Reading mutations in a minibinder against an HNH nuclease domain

The starting design is a helical minibinder of 85 residues, modelled against an HNH nuclease domain-containing protein from Eubacteriales. All structures here come from models, and every effect on binding is a prediction from evaluating those models, with nothing measured.

Target sequence: MCFPSDICNYTEAGRTKIHSLQKAIDPWTLQQLMQNPIRGKSAELNDNRISLYVAQRGKCAITGDALELGDMNVHHIIPTHLQGDDRYANLVLLTSDAHKLVHAIQEETVQKYLLKLQNCTIHFQRLNKMRKHAGLSEISTNR

Starting binder sequence: QEDYEDFLEEMVHFVHRRLSRRDRRIFIKALVRFILLGYGKDEEERRRAFEKFVEKFPPRIRRELYKLWRRYMRRLRRRRRRKRQ

Computed backbone of the complex, before any changes:
Amino acid sequence: MCFPSDICNYTEAGRTKIHSLQKAIDPWTLQQLMQNPIRGKSAELNDNRISLYVAQRGKCAITGDALELGDMNVHHIIPTHLQGDDRYANLVLLTSDAHKLVHAIQEETVQKYLLKLQNCTIHFQRLNKMRKHAGLSEISTNR
Amino acid sequence: QEDYEDFLEEMVHFVHRRLSRRDRRIFIKALVRFILLGYGKDEEERRRAFEKFVEKFPPRIRRELYKLWRRYMRRLRRRRRRKRQ
């Protein structure tokens, strides 16, 4: 056991960062993804969901929050109504809150989820890339 | 753990870049079992699990997978040397 300077009694944000750094691929979650495909989704999507979980280190691409079985959404970068496919390059995993922020049209909805996610380090570049593909305006980092 | 997760990500990208959809499905199942066998284990146990994982693939694919494994091991050894300082 080391005794580094970063093992001190930090604020709530510091404890969250330490827990986030310790979070990794959860073997039980991975096993459940393998055993329980989403009904009504293609085999390709379900296989790619597993690959994305591994490649994303079990974390949401926008918020960095752990992806839990009850809070994991497969998002199409190019939407299906715009002929987006289920290939790996077109898919990303998000928490429900991140997913709602990607699709938020009303400014009050945007502000609601920015507030809800205020303790996350939001990856605004990825968020705005996804919003652009959905035909939505960028969310400014000055908000 | 970061080096190991980098290795896993590289294997996923290899799969999606190099393999057909049918071969990817087989690979993904094998990859999941490899990850489950190596969870919480030391590097020697991970190495043994990796050896069993690669046996399932033709020599061409095995060579590529060993390149990724060797890169992971080099990063891990470099990190250990720095920590001894």
């Amino acid at each position: 056991m080391c005794f580094p300077s970063d093992i001190c009694n930090y604020t709530e944000a510091g404890r969250t960062k330490i827990h986030s750094l310790q979070k990794a691929i959860d073997p039980w979650t991975l096993q459940q993804l393998m055993q329980n495909p989403i009904r009504g989704k293609s085999a390709e999507l379900n296989d790619n969901r597993i690959s994305l979980y591994v490649a994303q280190r079990g974390k949401c691409a926008i918020t960095g929050d752990a992806l839990e079985l009850g809070d994991m959404n497969v998002h199409h970068i190019i939407p299906t109504h715009l002929q987006g496919d289920d290939r790996y390059a077109n898919l990303v995993l998000l928490t429900s809150d991140a997913h709602k922020l990607v699709h938020a049209i009303q400014e009050e909805t945007v502000q609601k989820y920015l507030l809800k996610l205020q303790n996350c380090t939001i990856h605004f570049q990825r968020l705005n890339k996804m919003r652009k593909h959905a035909g939505l305006s960028e969310i400014s980092t000055n908000r | 753990q970061e080096d190991y997760e980098d290795f896993l990500e590289e294997m996923v990208h290899f799969v999606h870049r190099r393999l057909s959809r049918r071969d990817r499905r087989i690979f993904i199942k094998a990859l999941v079992r490899f990850i489950l066998l190596g969870y919480g284990k030391d590097e020697e146990e991970r190495r043994r699990a990796f050896e069993k994982f690669v046996e399932k693939f033709p020599p061409r694919i095995r060579r590529e997978l060993y390149k990724l494994w060797r890169r992971y091991m080099r990063r891990l050894r470099r990190r250990r040397r720095r920590k001894r300082q």

The binder lays its first two helices across a largely helical face of the target. On helix 1, E5, D6 and E9 gather around target R57, the latter two forming salt bridges with it. Binder V12 nestles among target S51, V54, A55 and Y88, while H13 and H16 also meet that tyrosine and H16 hydrogen bonds to target S51. On helix 2, R25 pairs with target D47. Binder I28, K29, V32, I35 and L36, followed by Y39 in a loop, cover a mostly nonpolar strip formed by target P27, L30, M34, I50 and V54.

Mutations always refer to the binder. Each mutant is built on and compared with the template, the best design so far, which at first is the starting design.

The first mutant combines L8M and R25K, and it ranks worse. On helix 1, M8 rests against target I25, which the leucine only grazed. On helix 2, however, K25 hardly reaches target D47, so the salt bridge is lost, and the binder shifts. Lysine keeps the charge but lacks arginine's reach and broad hydrogen-bonding group, which may matter here. The template stays.

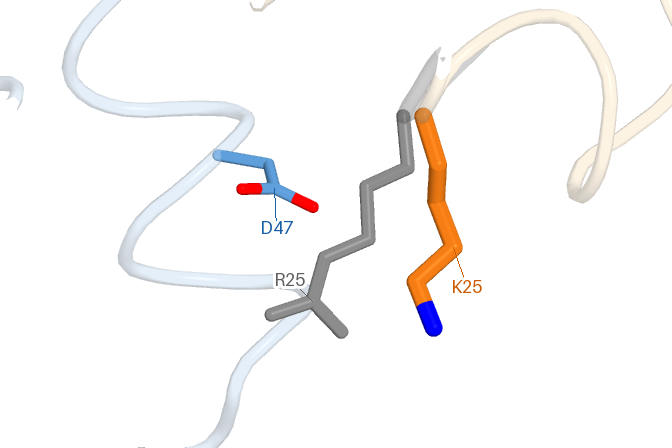
R25K beside target D47, with the old binder overlaid on the new pose; in close-ups the old side chain is gray, the new one orange and target residues blue. Here and below, any dashes link polar atoms that lie close in one sampled model; the text goes by what most predictions agree on, which may be fewer bonds.

V12F with H16Q is predicted to be strongly deleterious and is set aside. F12 keeps target S51 and V54 but loses A55 and Y88. Q16 still hydrogen bonds to target S51 and adds a bond to N48, while binder E5 and L36 pick up contacts elsewhere. A plausible reading is that the phenyl ring is too large for the valine's niche, though the two mutations cannot be separated.

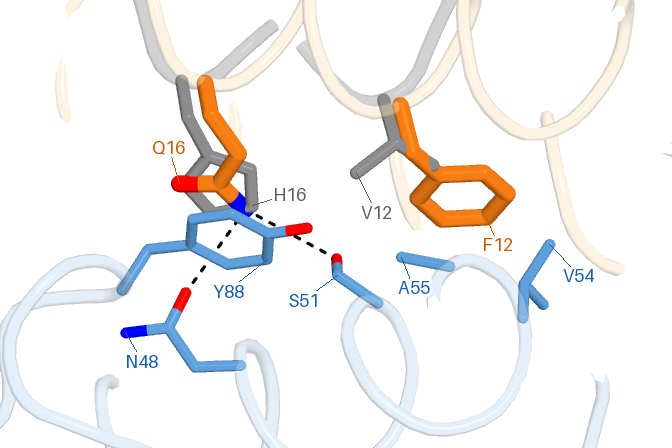
V12F and H16Q with target N48, S51, V54, A55 and Y88.

Next come E5L, H13N and K29Y, which together rank better. L5 retains the glutamate's contacts with target A24 and R57 and adds I25, placing a hydrocarbon side chain beside nonpolar neighbors. N13 mostly withdraws from target Y88, and Y29 takes over the lysine's place against target M34. Replacing two charged residues on nonpolar surface probably helps, but no single mutation can claim the gain. All three enter the template.

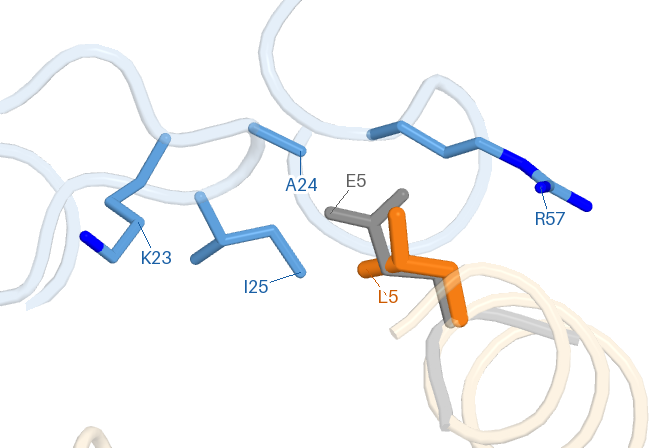
E5L with target K23, A24, I25 and R57.

Pairing Q1S with L5Y leaves the ranking essentially unchanged. The N-terminal glutamine only brushed target K23 and A24, and serine makes no lasting contact. Y5 meets target A24, I25 and R57 just as leucine does, suggesting that this spot has room for a ring but gains little from one. The template keeps Q1 and L5.

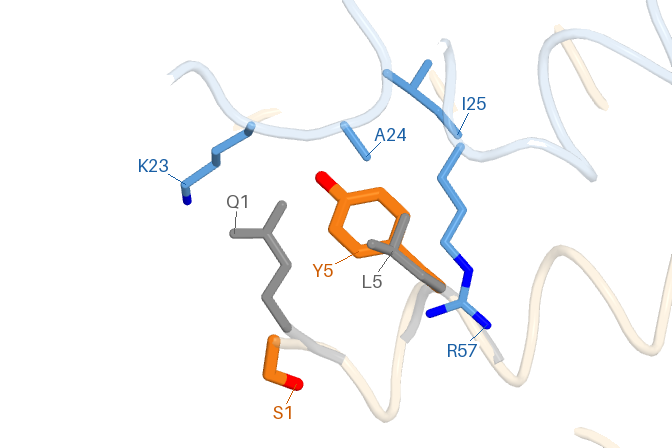
L5Y and Q1S with target K23, A24, I25 and R57.

The mutant carrying V32I and L36F ranks worse. Both helix 2 side chains grow. I32 keeps target M34 but trades L30 for F3 and I50, and F36 extends beyond target P27 to I7 and Y10. Reaching new residues need not mean a better fit, and the added bulk may keep the helix from settling on the nonpolar strip. Neither mutation is kept.

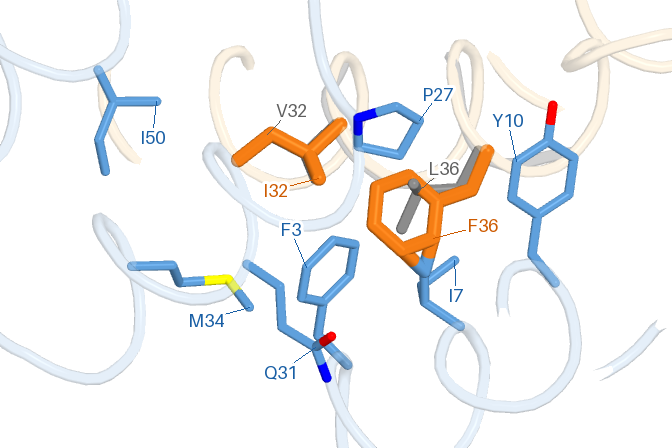
L36F and V32I with target F3, I7, Y10, P27, Q31, M34 and I50, the old binder overlaid on the new pose.

For R21F and I35L, also on helix 2, the predicted effect is deleterious. In the template, R21 forms a salt bridge with target E44, whereas phenylalanine can only lean against it. L35 holds target L30 but lets go of V54, which binder L31 now touches. Either the missing charge pair or the altered branching at position 35 could be responsible. The template is unchanged.

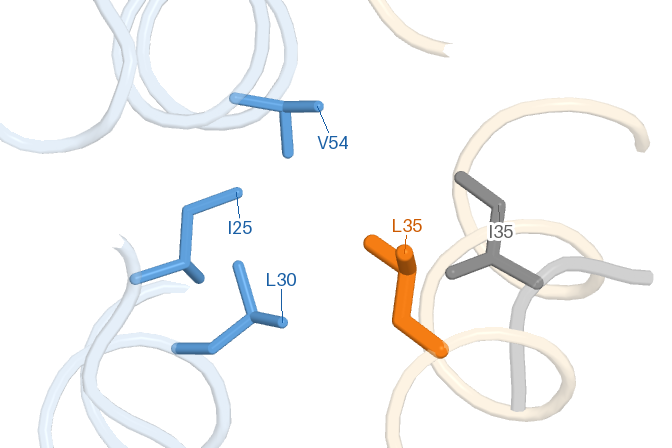
I35L with target I25, L30 and V54.

V15A together with V32A is predicted to be beneficial. Position 15, on helix 1, has no persistent target contact before or after, and A32 touches target L30 and M34 as valine did. The differences appear nearby: binder Y29 gains a hydrogen bond to target D47, L36 reaches target L30, and I28 moves from target D47 to S51. The smaller residue at 32 may let helix 2 seat more closely, though alanine also favors helix formation and V15A could contribute. Both mutations are carried forward.

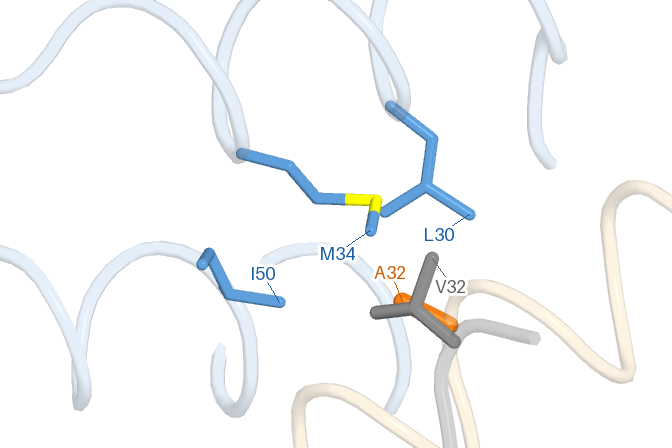
V32A with target L30, M34 and I50.

With I35V and L36N, the design ranks far worse and adopts a different pose. V35 leaves target L30 and V54 for I25 and R57. N36 abandons target P27, L30 and Q31 for K23 and I25, hydrogen bonding to the backbone of the latter. A polar amide is a poor substitute for leucine on a greasy surface, and that likely helps unseat the helix. The pair is dropped.

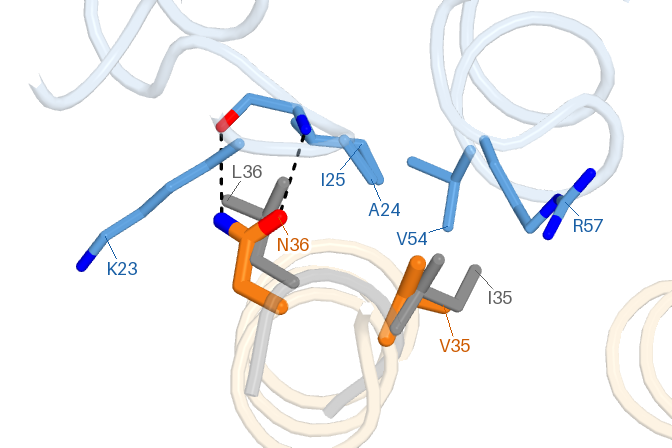
L36N and I35V with target K23, A24, I25, V54 and R57, the old binder overlaid on the new pose.

The combination of L5Y, Y39H and R77A comes out neutral in the prediction. Y5 again reproduces the leucine's contacts, and H39 lies against target P27 as tyrosine did, consistent with either flat ring suiting a proline. Position 77, on helix 4, stays clear of the target as arginine or alanine. The template remains as it is.

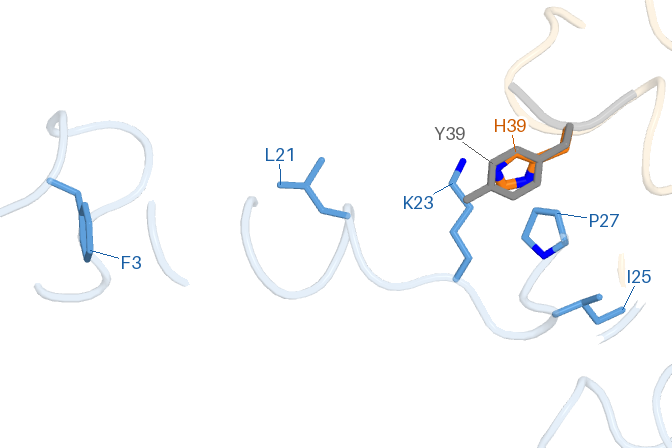
Y39H with target F3, L21, K23, I25 and P27.

Introducing E2H and E9P on helix 1 makes the design rank worse. Position 2 merely swaps a glancing contact with target R57 for one with A24. P9 stays against target A55 but cannot form the salt bridge to R57. Proline also lacks the backbone amide hydrogen that a helix relies on, so the cost may be structural as well as electrostatic. Both glutamates stay.

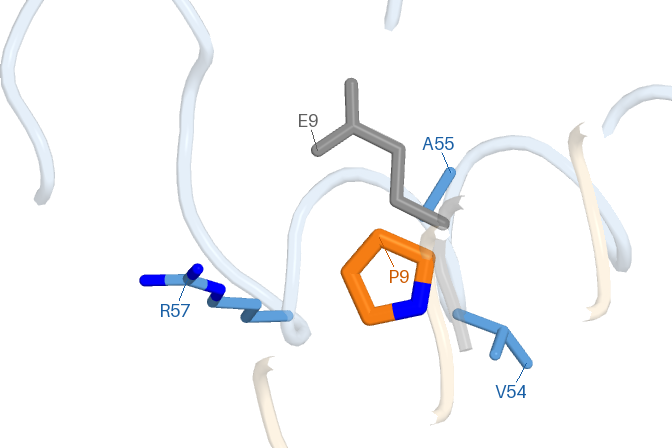
E9P with target V54, A55 and R57.

L5I, V12N and N13F together are predicted to be highly deleterious. I5 loses target A24 and I25, keeping only R57, and F13 finds no stable partner. N12 hydrogen bonds to target S51, including its backbone, and to Y88, but gives up the nonpolar contacts with V54 and A55. Such bonds may not repay the cost of taking an amide out of water, especially with helix 1 also losing contact at position 5. None of the three is retained.

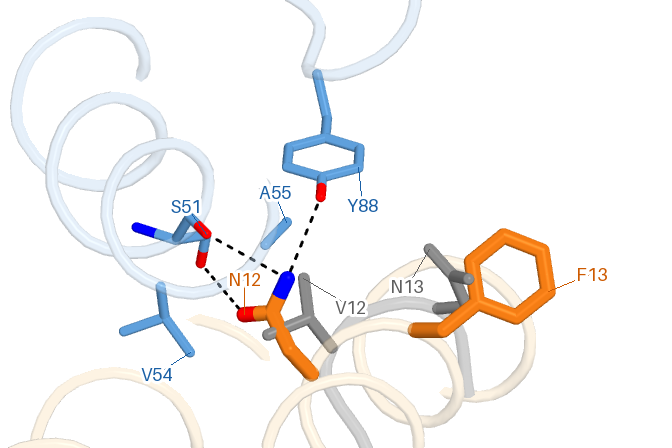
V12N and N13F with target S51, V54, A55 and Y88.

A mutant bearing L5F, R21Y and L36F ranks worse. F5 preserves the leucine's contacts. Y21 replaces the salt bridge to target E44 with simple contact and a hydrogen bond to target D47. F36 keeps target P27 but turns from L30 and Q31 toward F3, P4 and I7. An aromatic at 21 and phenylalanine at 36 have each appeared in an earlier setback, which casts suspicion on both without isolating either. The template stands.

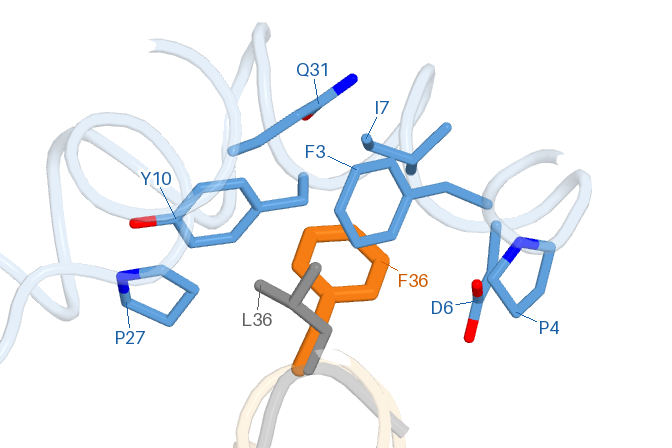
L36F with target F3, P4, D6, I7, Y10, P27 and Q31, the old binder overlaid on the new pose.

The set D6N, L8I and L36R is predicted to be deleterious. N6 reduces the salt bridge with target R57 to a hydrogen bond, and I8 remains as peripheral as leucine. R36 hydrogen bonds to target Q31 but loses L30. The binder shifts, and although Y39 gains target Q22, E9 slips off target A55, V12 off target Y88, and R21 loses its salt bridge to target E44. A charge on the nonpolar strip may be what disturbs both helices. These mutations are discarded.

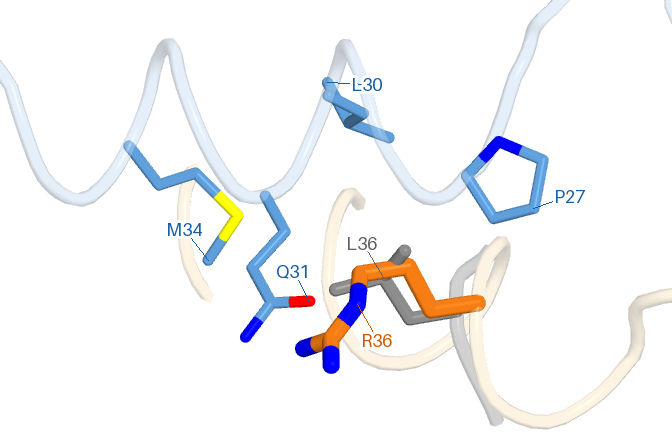
L36R with target P27, L30, Q31 and M34.

Combining L5I and L8W gives a design that ranks worse, leaving the template in place. I5 again loses target I25, while W8 now leans on that residue. Isoleucine branches close to the backbone and seems unable to cover what leucine, tyrosine and phenylalanine all reach from position 5. The bulky tryptophan evidently does not compensate, and may carry a cost of its own.

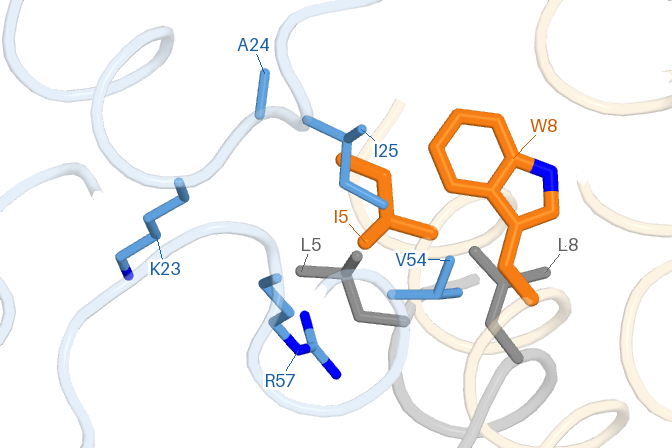
L5I and L8W with target K23, A24, I25, V54 and R57.

I28V, I35V and L36V, all on helix 2, are predicted to be roughly neutral together. V28 retains target I50 and S51, V35 keeps target L30 while exchanging V54 for I25, and V36 holds target P27 and L30 without Q31. The strip thus appears to tolerate smaller side chains that stay aliphatic. Since I35V is accommodated here, L36N is the likelier cause of the earlier change of pose. With no gain, the template is kept.

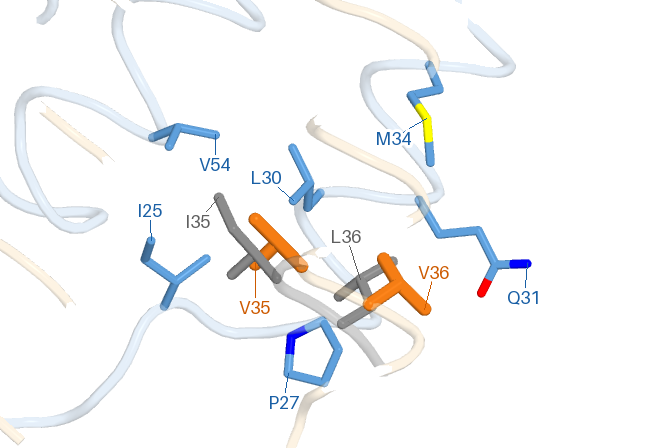
L36V and I35V with target I25, P27, L30, Q31, M34 and V54.

D6N with E9Y ranks about level with the template and is not adopted. N6 hydrogen bonds to target R57 and Y9 rests on target A55, so both salt bridges to the arginine disappear at little apparent cost. They may be worth little in this setting, or the tyrosine may offset their loss. This also points away from lost charge alone as the explanation for the earlier E9P and D6N mutants.

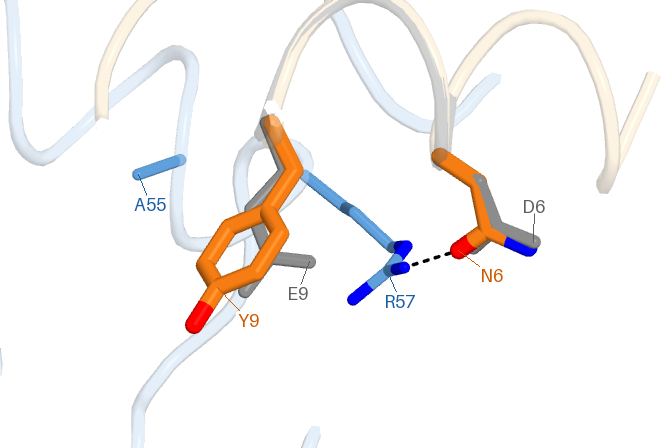
E9Y and D6N with target A55 and R57.

The best design overall carries E5L, H13N, V15A, K29Y and V32A. It ranks far better than the starting design, and its interface is predicted with confidence.

Final binder sequence: QEDYLDFLEEMVNFAHRRLSRRDRRIFIYALARFILLGYGKDEEERRRAFEKFVEKFPPRIRRELYKLWRRYMRRLRRRRRRKRQ

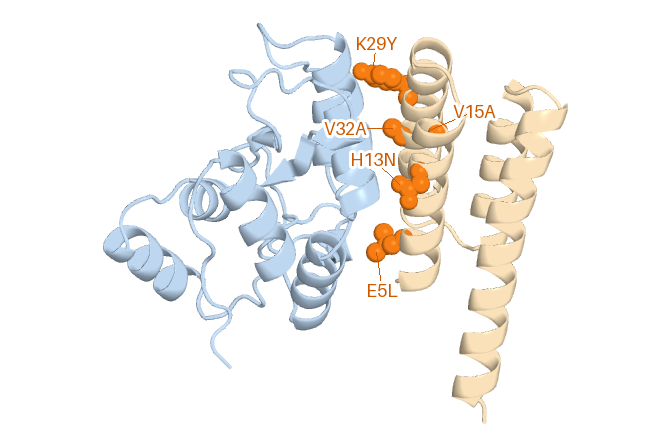
The whole final complex, with the target pale blue, the binder pale orange and side chains that differ from the start as orange spheres.

For helix 1, the predictions favor leucine at binder position 5, or equally tyrosine, against target A24, I25 and R57. They favor a compact, nonpolar valine at 12 among target S51, V54, A55 and Y88, with H16 hydrogen bonding to target S51 alongside. The acids at binder positions 6 and 9 complement target R57 but appear replaceable.

For helix 2, they favor arginines at 21 and 25 facing target E44 and D47, and a tyrosine at 29 that touches target M34 and I50 while hydrogen bonding to D47. The target's nonpolar strip is best matched by alanine at binder position 32, modest aliphatic residues at 28, 35 and 36, and a ring at 39 over target P27.

Because the mutations were tried in groups, the things to avoid are inferences: bulky or polar residues at binder positions 12 and 36, extra bulk at 32, isoleucine at 5, proline within helix 1, and substitutions that break the salt bridges to target E44 and D47. In these models, the target rewards a snug nonpolar fit more reliably than a larger side chain or an added hydrogen bond.